# Exploring a nanobody against UPF0298 protein FE782_23335

The target is UPF0298 protein FE782_23335, or possibly one domain of it: MIAERTGYIVWLHDAKPARNLDKYGSLHYVSRKMNYAVIYVNSDRAEETMKSIQRLPYVKKVERSYRSEIRTEYNSNMPDKTRFYSY

The starting nanobody, numbered sequentially along its chain: QVQLVESGGGLVQAGGSLRLSCAASERLYSFFAMGWFRQAPGKEREFVAAILTDFGVTDYADSVKGRFTISRDNNKNTISLQMNSLKPEDTAVYYCAAQKNPSDMDDEDKYDHWGQGTQVTVSS

Backbone model:
């Protein structure tokens, strides 16, 4: 079974706590230079997850990608380091 | 195999304008970011401008802010660089580049795919 993922760019007031975003999904990158994070979350809970992220005190704004990611490894605990594509 | 093809370079007088284009062999959505780097003779290659292909966020080197504008056209699988108020210091080979894995847009080492380059020469 393949689960779709939805990507978000999370604009930050402060990048220092942003590593804690990994609680919400697959945290791919945190830019300290431009104060954003890129995270991919399960599409079936994407809106609920996005709203939770928006409430965090260090989050300025969340924008959704139009790319969906459809790649997952069953029972994998390893960080996902592969590129994701969606259309 | 990713291919990036630049066009639009040439000779222009100082104060003039040029528009560079870069056509990608894949949909722009397959990249996290695309951008432009340039290298003048005897100098290291430097960041010019980039755009997050999906999100539309742009970043510019300080030396070009206000003069250069990067844009994307997802239907044509192209990015463009509008270069206005050109200076002799802008003379360089301009390279289109793309990164698939998210990173800072100005980090040259994270760009995995590169074009052949197009020469821009700005005469005094």
């Amino acid at each position: 079974m393949i689960a779709e993922r939805t990507g978000y760019i999370v604009w930050l007031h402060d990048a220092k706590p942003a590593r804690n975003l990994d609680k919400y999904g697959s945290l791919h990158y945190v830019s300290r230079k431009m104060n954003y994070a890129v995270i991919y979350v399960n599409s079936d809970r994407a809106e609920e997850t996005m709203k939770s992220i928006q409430r965090l005190p260090y989050v300025k704004k969340v924008e959704r990608s139009y790319r969906s990611e459809i790649r997952t490894e069953y029972n994998s605990n390893m960080p996902d380091k592969t590129r994701f594509y969606s259309y | 195999q990713v291919q990036l093809v630049e066009s639009g370079g040439g000779l222009v007088q100082a104060g003039g304008s040029l528009r560079l284009s870069c056509a990608a062999s894949e949909r722009l959505y397959s990249f996290f970011a695309m951008g432009w780097f340039r290298q003048a003779p005897g100098k290291e290659r430097e960041f010019v401008a980039a755009i997050l292909t999906d999100f539309g966020v742009t970043d510019y080197a300080d030396s070009v802010k206000g003069r250069f504008t990067i844009s994307r056209d997802n239907n044509k699988n192209t990015i463009s660089l509008q270069m206005n108020s050109l200076k002799p210091e802008d003379t360089a080979v301009y390279y289109c580049a793309a990164q698939k894995n998210p990173s800072d847009m100005d980090d040259e080492d994270k760009y995995d795919h590169w074009g052949q380059g197009t020469q821009v020469t700005v005469s005094s």

All structures and binding effects here are computational predictions, with no experimental measurements behind them.

## 1. D104N

The binder's D104, in CDR3, hydrogen-bonds to target Y29 and also engages it through a backbone hydrogen bond. What happens when D104N removes the charge?

The candidate ranks about level with the starting design, which remains the current lead. In a shifted pose, N104 loses the backbone bond but still hydrogen-bonds to target Y29 and rests against it. Aspartate's charge seems to contribute little here.

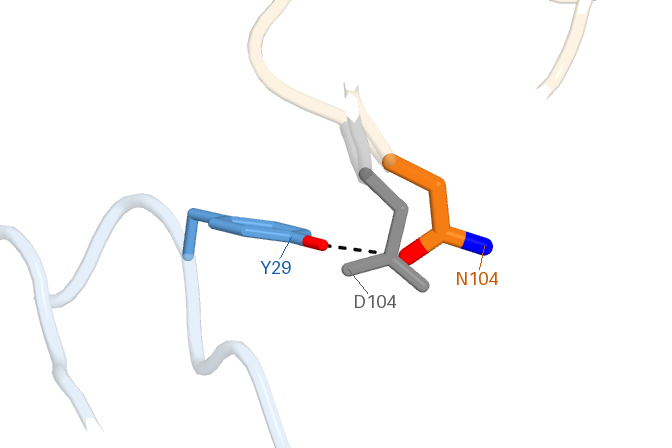
D104N beside target Y29, with the old side chain gray, the new one orange and target residues blue. These views use one predicted model apiece and draw its polar contacts as dashes; a bond that most other predictions lack is treated as absent in the text.

## 2. R27P

The binder's R27 lies in CDR1 and has no lasting contact with the target. Does R27P, which restricts the backbone, make a difference?

The predicted binding is essentially unchanged, and the current lead stays. Proline also makes no lasting contact, although the pose moves and binder D54 no longer leans on target R67.

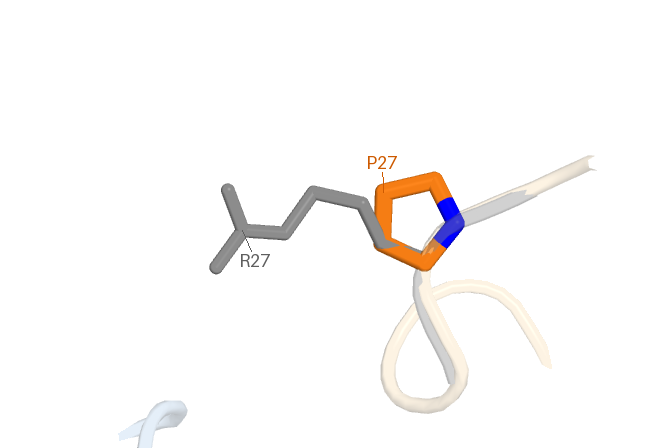
R27P, with no target residue near enough to draw.

## 3. R27S

What if the same arginine gives way to a small polar residue, with R27S?

This candidate ties with the current lead in silico and is not kept. Serine forms no persistent contact either. With such different side chains faring alike, position 27 probably matters little to recognition.

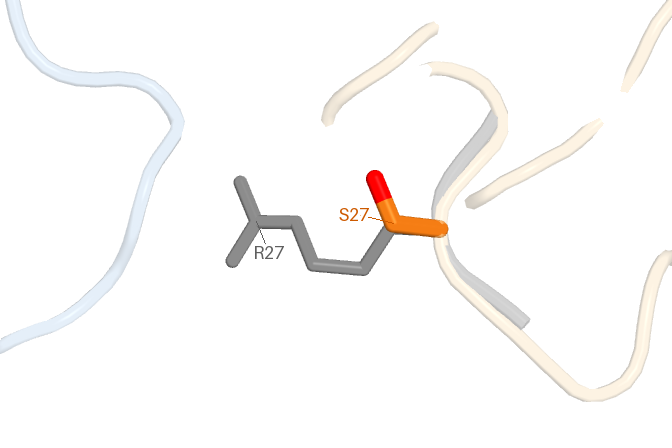
R27S, with no target residue in drawing range.

## 4. Y29W

The binder's own Y29, in CDR1, lies against target R67 and makes a backbone hydrogen bond with it. How does the larger ring of Y29W fare?

It ranks higher and becomes the current lead. W29 keeps both interactions and also reaches target I70, while a shift in pose brings binder F32 against target Y29. The broader indole plausibly offers more surface to the arginine and its hydrophobic neighbor.

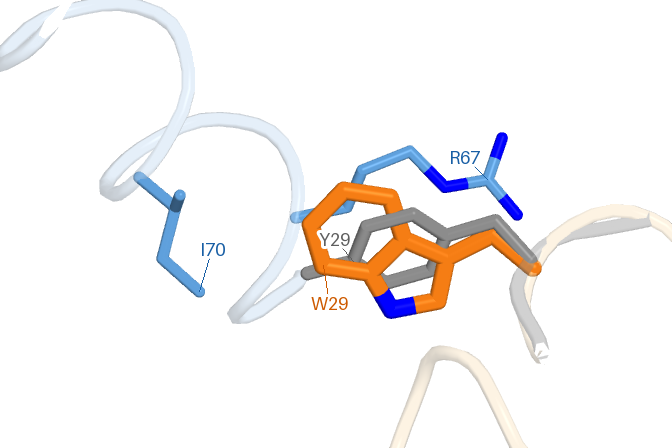
Y29W alongside target R67 and I70.

## 5. F55S

In CDR2, the binder's F55 nestles among target G7, Y8, I9, V38, Y40 and S65, mostly strand residues. Can F55S, with its short hydroxyl side chain, serve here?

The result is a large predicted loss. The candidate cannot be placed reliably on the target, so its contacts are unknown. Serine presumably leaves much of this largely nonpolar patch uncovered.

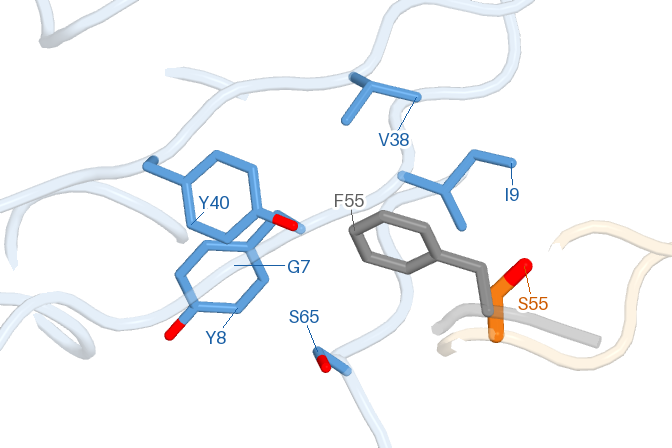
F55S laid onto the earlier pose, near target G7, Y8, I9, V38, Y40 and S65.

## 6. F55L

F55L puts a branched hydrophobic side chain in place of the ring at that same patch. Is hydrophobicity enough?

Evidently not, as the candidate ranks far lower and has no dependable binding geometry. The inference is that the patch also needs the size and flat shape of a phenyl ring.

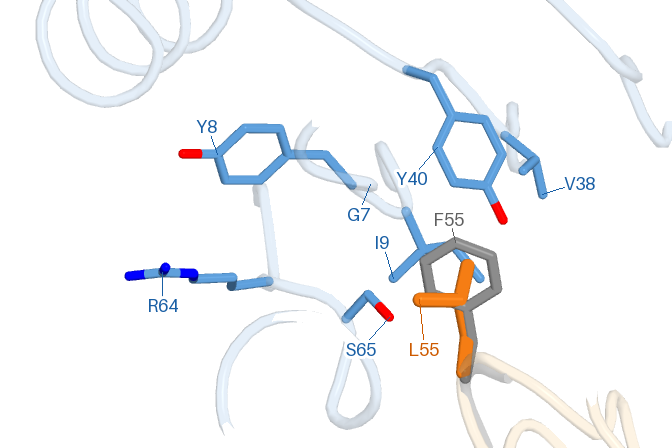
F55L overlaid on the earlier pose, near target G7, Y8, I9, V38, Y40, R64 and S65.

## 7. T58M and D104E

The binder's T58, in CDR2, only grazes target M34, while D104 hydrogen-bonds to target Y29. What follows when T58M and D104E lengthen both side chains?

The pair is predicted to bind more tightly, and both replacements enter the current lead. M58 still only brushes target M34. E104 keeps the bonds to target Y29, adds hydrogen bonds to S31 and the backbone of R32 and K33, and fits against Y29 and S31.

An extra methylene probably lets the carboxylate reach that loop, where backbone NH groups would be natural partners. The contacts point to E104, but the replacements arrive together, so the credit cannot be divided.

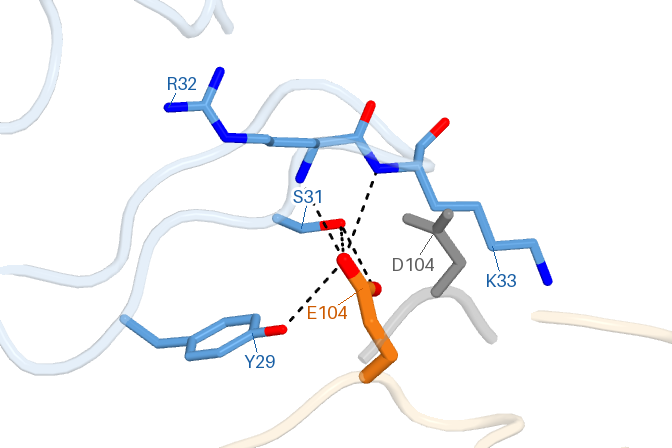
D104E with target Y29, S31, R32 and K33.

## 8. F32M and F55Y

The binder's F32, in CDR1, touches target Y29 and V38, and F55 covers the patch around target I9 and Y40. How do a flexible chain from F32M and an added hydroxyl from F55Y work together?

They underperform badly in silico, leaving the binder's placement uncertain. Methionine may fill the space less well, or the hydroxyl may be awkward to bury. Either or both could be responsible.

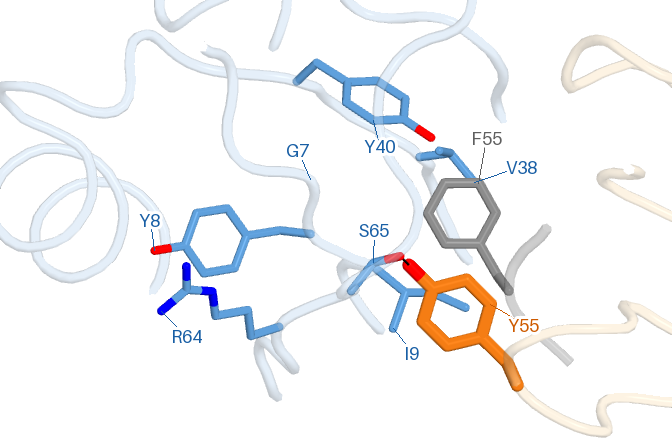
F55Y near target G7, Y8, I9, V38, Y40, R64 and S65.

## 9. F55H

F55H keeps a flat ring at the same patch, but a smaller and more polar one. Can it stand in for phenylalanine?

Binding is predicted to be much weaker, and no trustworthy arrangement emerges. Taken with serine and leucine, histidine suggests that this site needs a side chain that is at once large, flat and nonpolar.

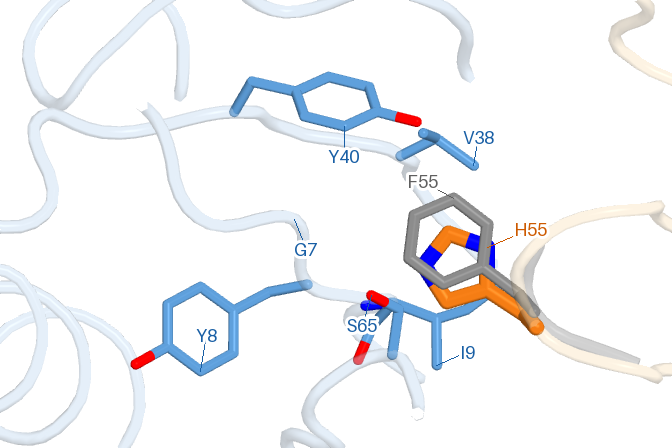
F55H placed on the earlier pose, among target G7, Y8, I9, V38, Y40 and S65.

## 10. F55L and E104H

Here F55L, at the strand patch, joins E104H, which replaces the binder glutamate bonded to target Y29, S31, R32 and K33. What does the combination do?

It ranks far below the current lead, with no well-defined pose. F55L already brings a large predicted loss without E104H, so this tells us little about histidine at 104.

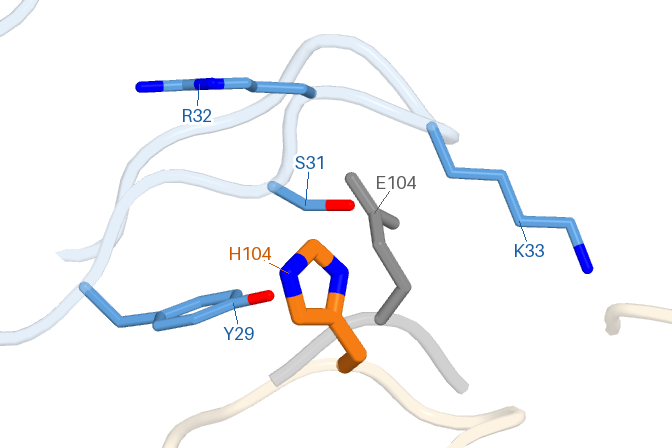
E104H beside target Y29, S31, R32 and K33.

## 11. S103W and E104Y

The binder's S103 skims target Y29, next to E104 and its hydrogen-bond network. Is there a place in CDR3 for the adjacent aromatics of S103W and E104Y?

A large predicted loss follows, and the docking is too uncertain to read contacts from. Removing the carboxylate and crowding the loop are both plausible causes, which this candidate cannot separate.

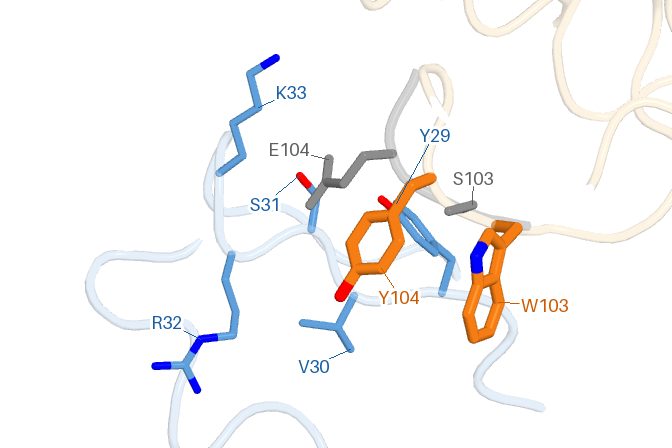
S103W and E104Y near target Y29, V30, S31, R32 and K33.

## 12. L52E

The binder's L52, in CDR2, rests on target Y36. How does this spot respond to the negative charge of L52E?

The candidate is predicted to bind far more weakly. E52 holds no lasting contact, and the pose shifts: binder F32 leaves target V38, and binder M105 leaves target M34. New contacts from binder V57 to target M34 and from binder S103 to target Y29 do not compensate. A carboxylate is probably costly to shield from water on this nonpolar surface.

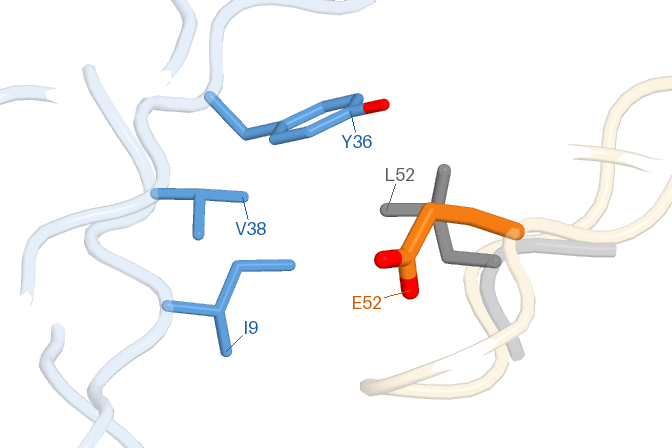
L52E near target I9, Y36 and V38.

## 13. V57I and D106E

The binder's V57, in CDR2, contacts target I9 and W11, while D106, in CDR3, lies against target K33 and forms a salt bridge with it. What comes of adding a carbon to each, with V57I and D106E?

The candidate ranks lower. The pose moves, yet both residues keep their partners and the salt bridge survives. The contacts do not explain the result, and neither replacement can be singled out.

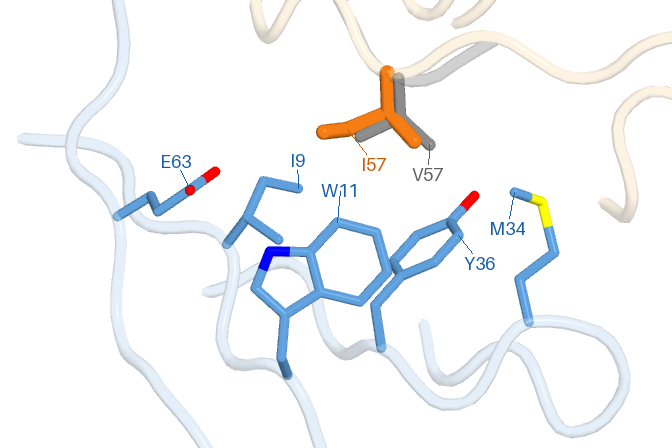
V57I with target I9, W11, M34, Y36 and E63.

## 14. P102V

The binder's P102, in CDR3, sits against target H28 and Y29. Can P102V, similar in size but without the ring, do the same job?

It falls far behind the current lead in silico. V102 retains target Y29 but loses H28, and in the altered pose binder F32 also parts from target Y29. Proline likely helps by fixing the loop's shape as well as supplying contact surface.

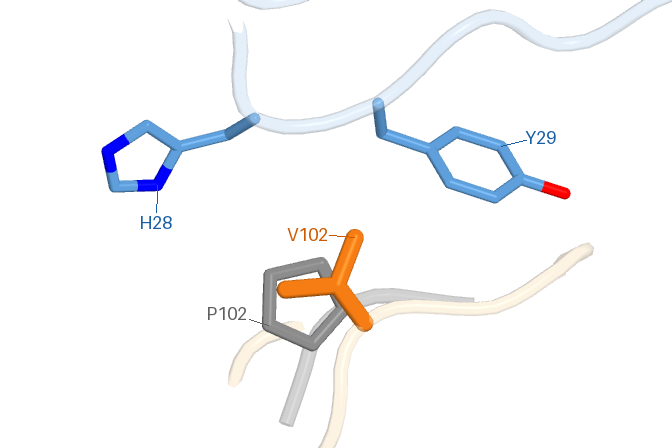
P102V beside target H28 and Y29.

## 15. E104Q

The binder's E104 bonds to target Y29, S31 and the backbone of R32 and K33. With E104Q preserving its length, does the charge matter?

It appears to, since the replacement brings a predicted loss. Q104 retains only the backbone hydrogen bond with target Y29. As the pose shifts, binder M105 and D106 lose their close packing with target M34 and K33, respectively. Because D104N made little difference, the charge seems useful only when the side chain is long enough to reach the loop.

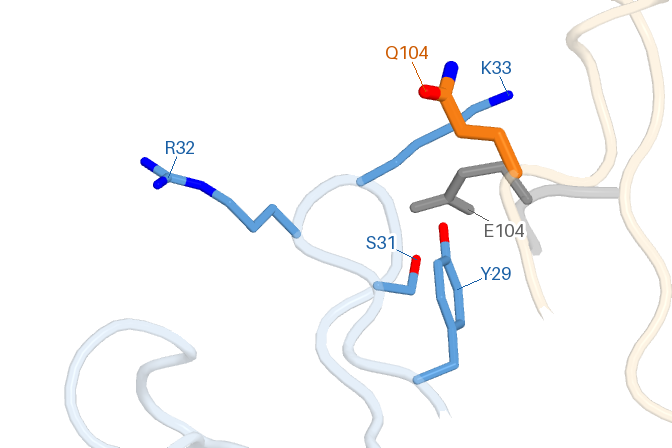
E104Q near target Y29, S31, R32 and K33.

## 16. S103Y

The binder's S103 has only a glancing contact with target Y29. What does an aromatic ring do here, with S103Y as the sole replacement?

The candidate underperforms the current lead in silico. Y103 makes no more contact than serine did, while the pose changes and binder F32 loses target Y29. The extra bulk may disturb its neighbors without finding a partner of its own.

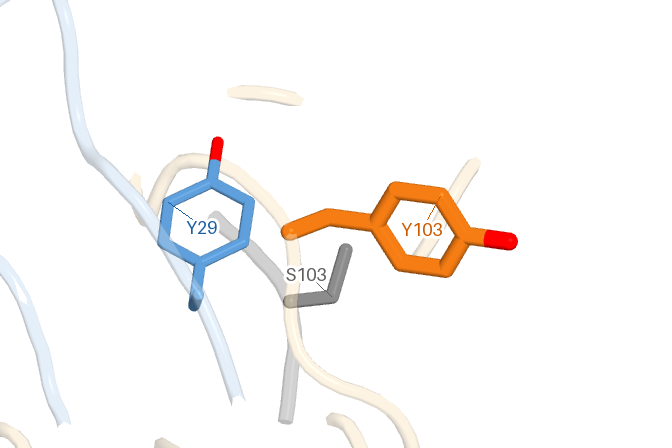
S103Y next to target Y29.

## 17. D54S

In the current lead, the binder's D54, in CDR2, hydrogen-bonds to target Y40 and forms a salt bridge with R67. What happens when D54S makes it small and neutral?

The candidate ranks higher and becomes the current lead. S54 gives up both interactions and only lightly touches target S65, Y66 and R67, so the contacts do not explain the gain. Perhaps the aspartate's bonds did not repay the cost of drawing its charge out of water.

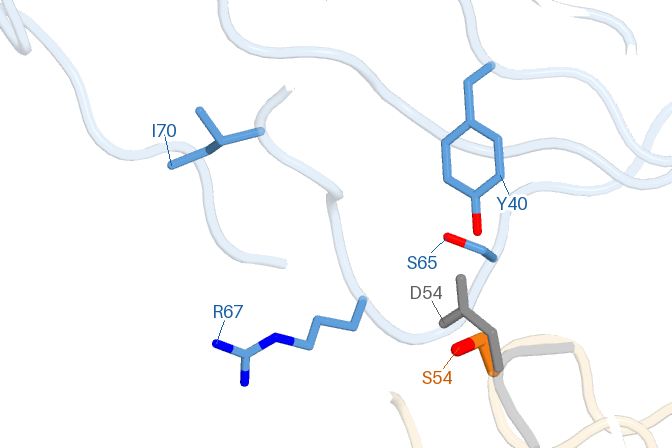
D54S near target Y40, S65, R67 and I70.

## What this target wants from a binder

The best design carries Y29W, D54S, T58M and D104E. It ranks far higher than the start, and its predicted interface is of moderate confidence.

Its sequence is: QVQLVESGGGLVQAGGSLRLSCAASERLWSFFAMGWFRQAPGKEREFVAAILTSFGVMDYADSVKGRFTISRDNNKNTISLQMNSLKPEDTAVYYCAAQKNPSEMDDEDKYDHWGQGTQVTVSS

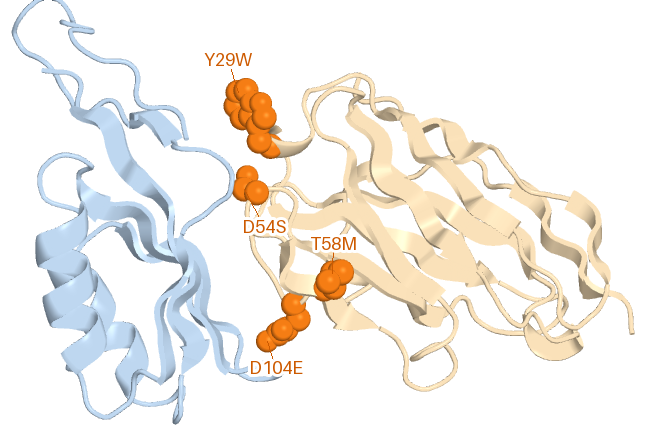
The final complex, with the target pale blue, the binder pale orange and the side chains that differ from the start as orange spheres.

The predictions favor nonpolar coverage of the target's strands. Binder F55 suits the patch around target I9, V38 and Y40, and every candidate replacing it ranks far lower. Around it, binder L52 meets target Y36, V57 meets I9, W11 and Y36, and F32 meets Y29 and V38. Beside target R67, the models prefer a broad tryptophan at binder position 29 and a small, neutral serine at 54.

In CDR3, they favor a rigid P102 against target Y29, a small residue at 103, and glutamate at 104, with the reach and charge to engage target S31 and the backbone of R32 and K33. Binder D59 and D106 form salt bridges with target K33, and D59 and M105 touch target M34, though none is tested alone. Binder position 27 appears tolerant, and the contribution of M58 is unresolved.

The predictions argue against smaller or more polar side chains at binder position 55, a negative charge at 52, losing the proline at 102, bulk at 103, and neutralizing E104.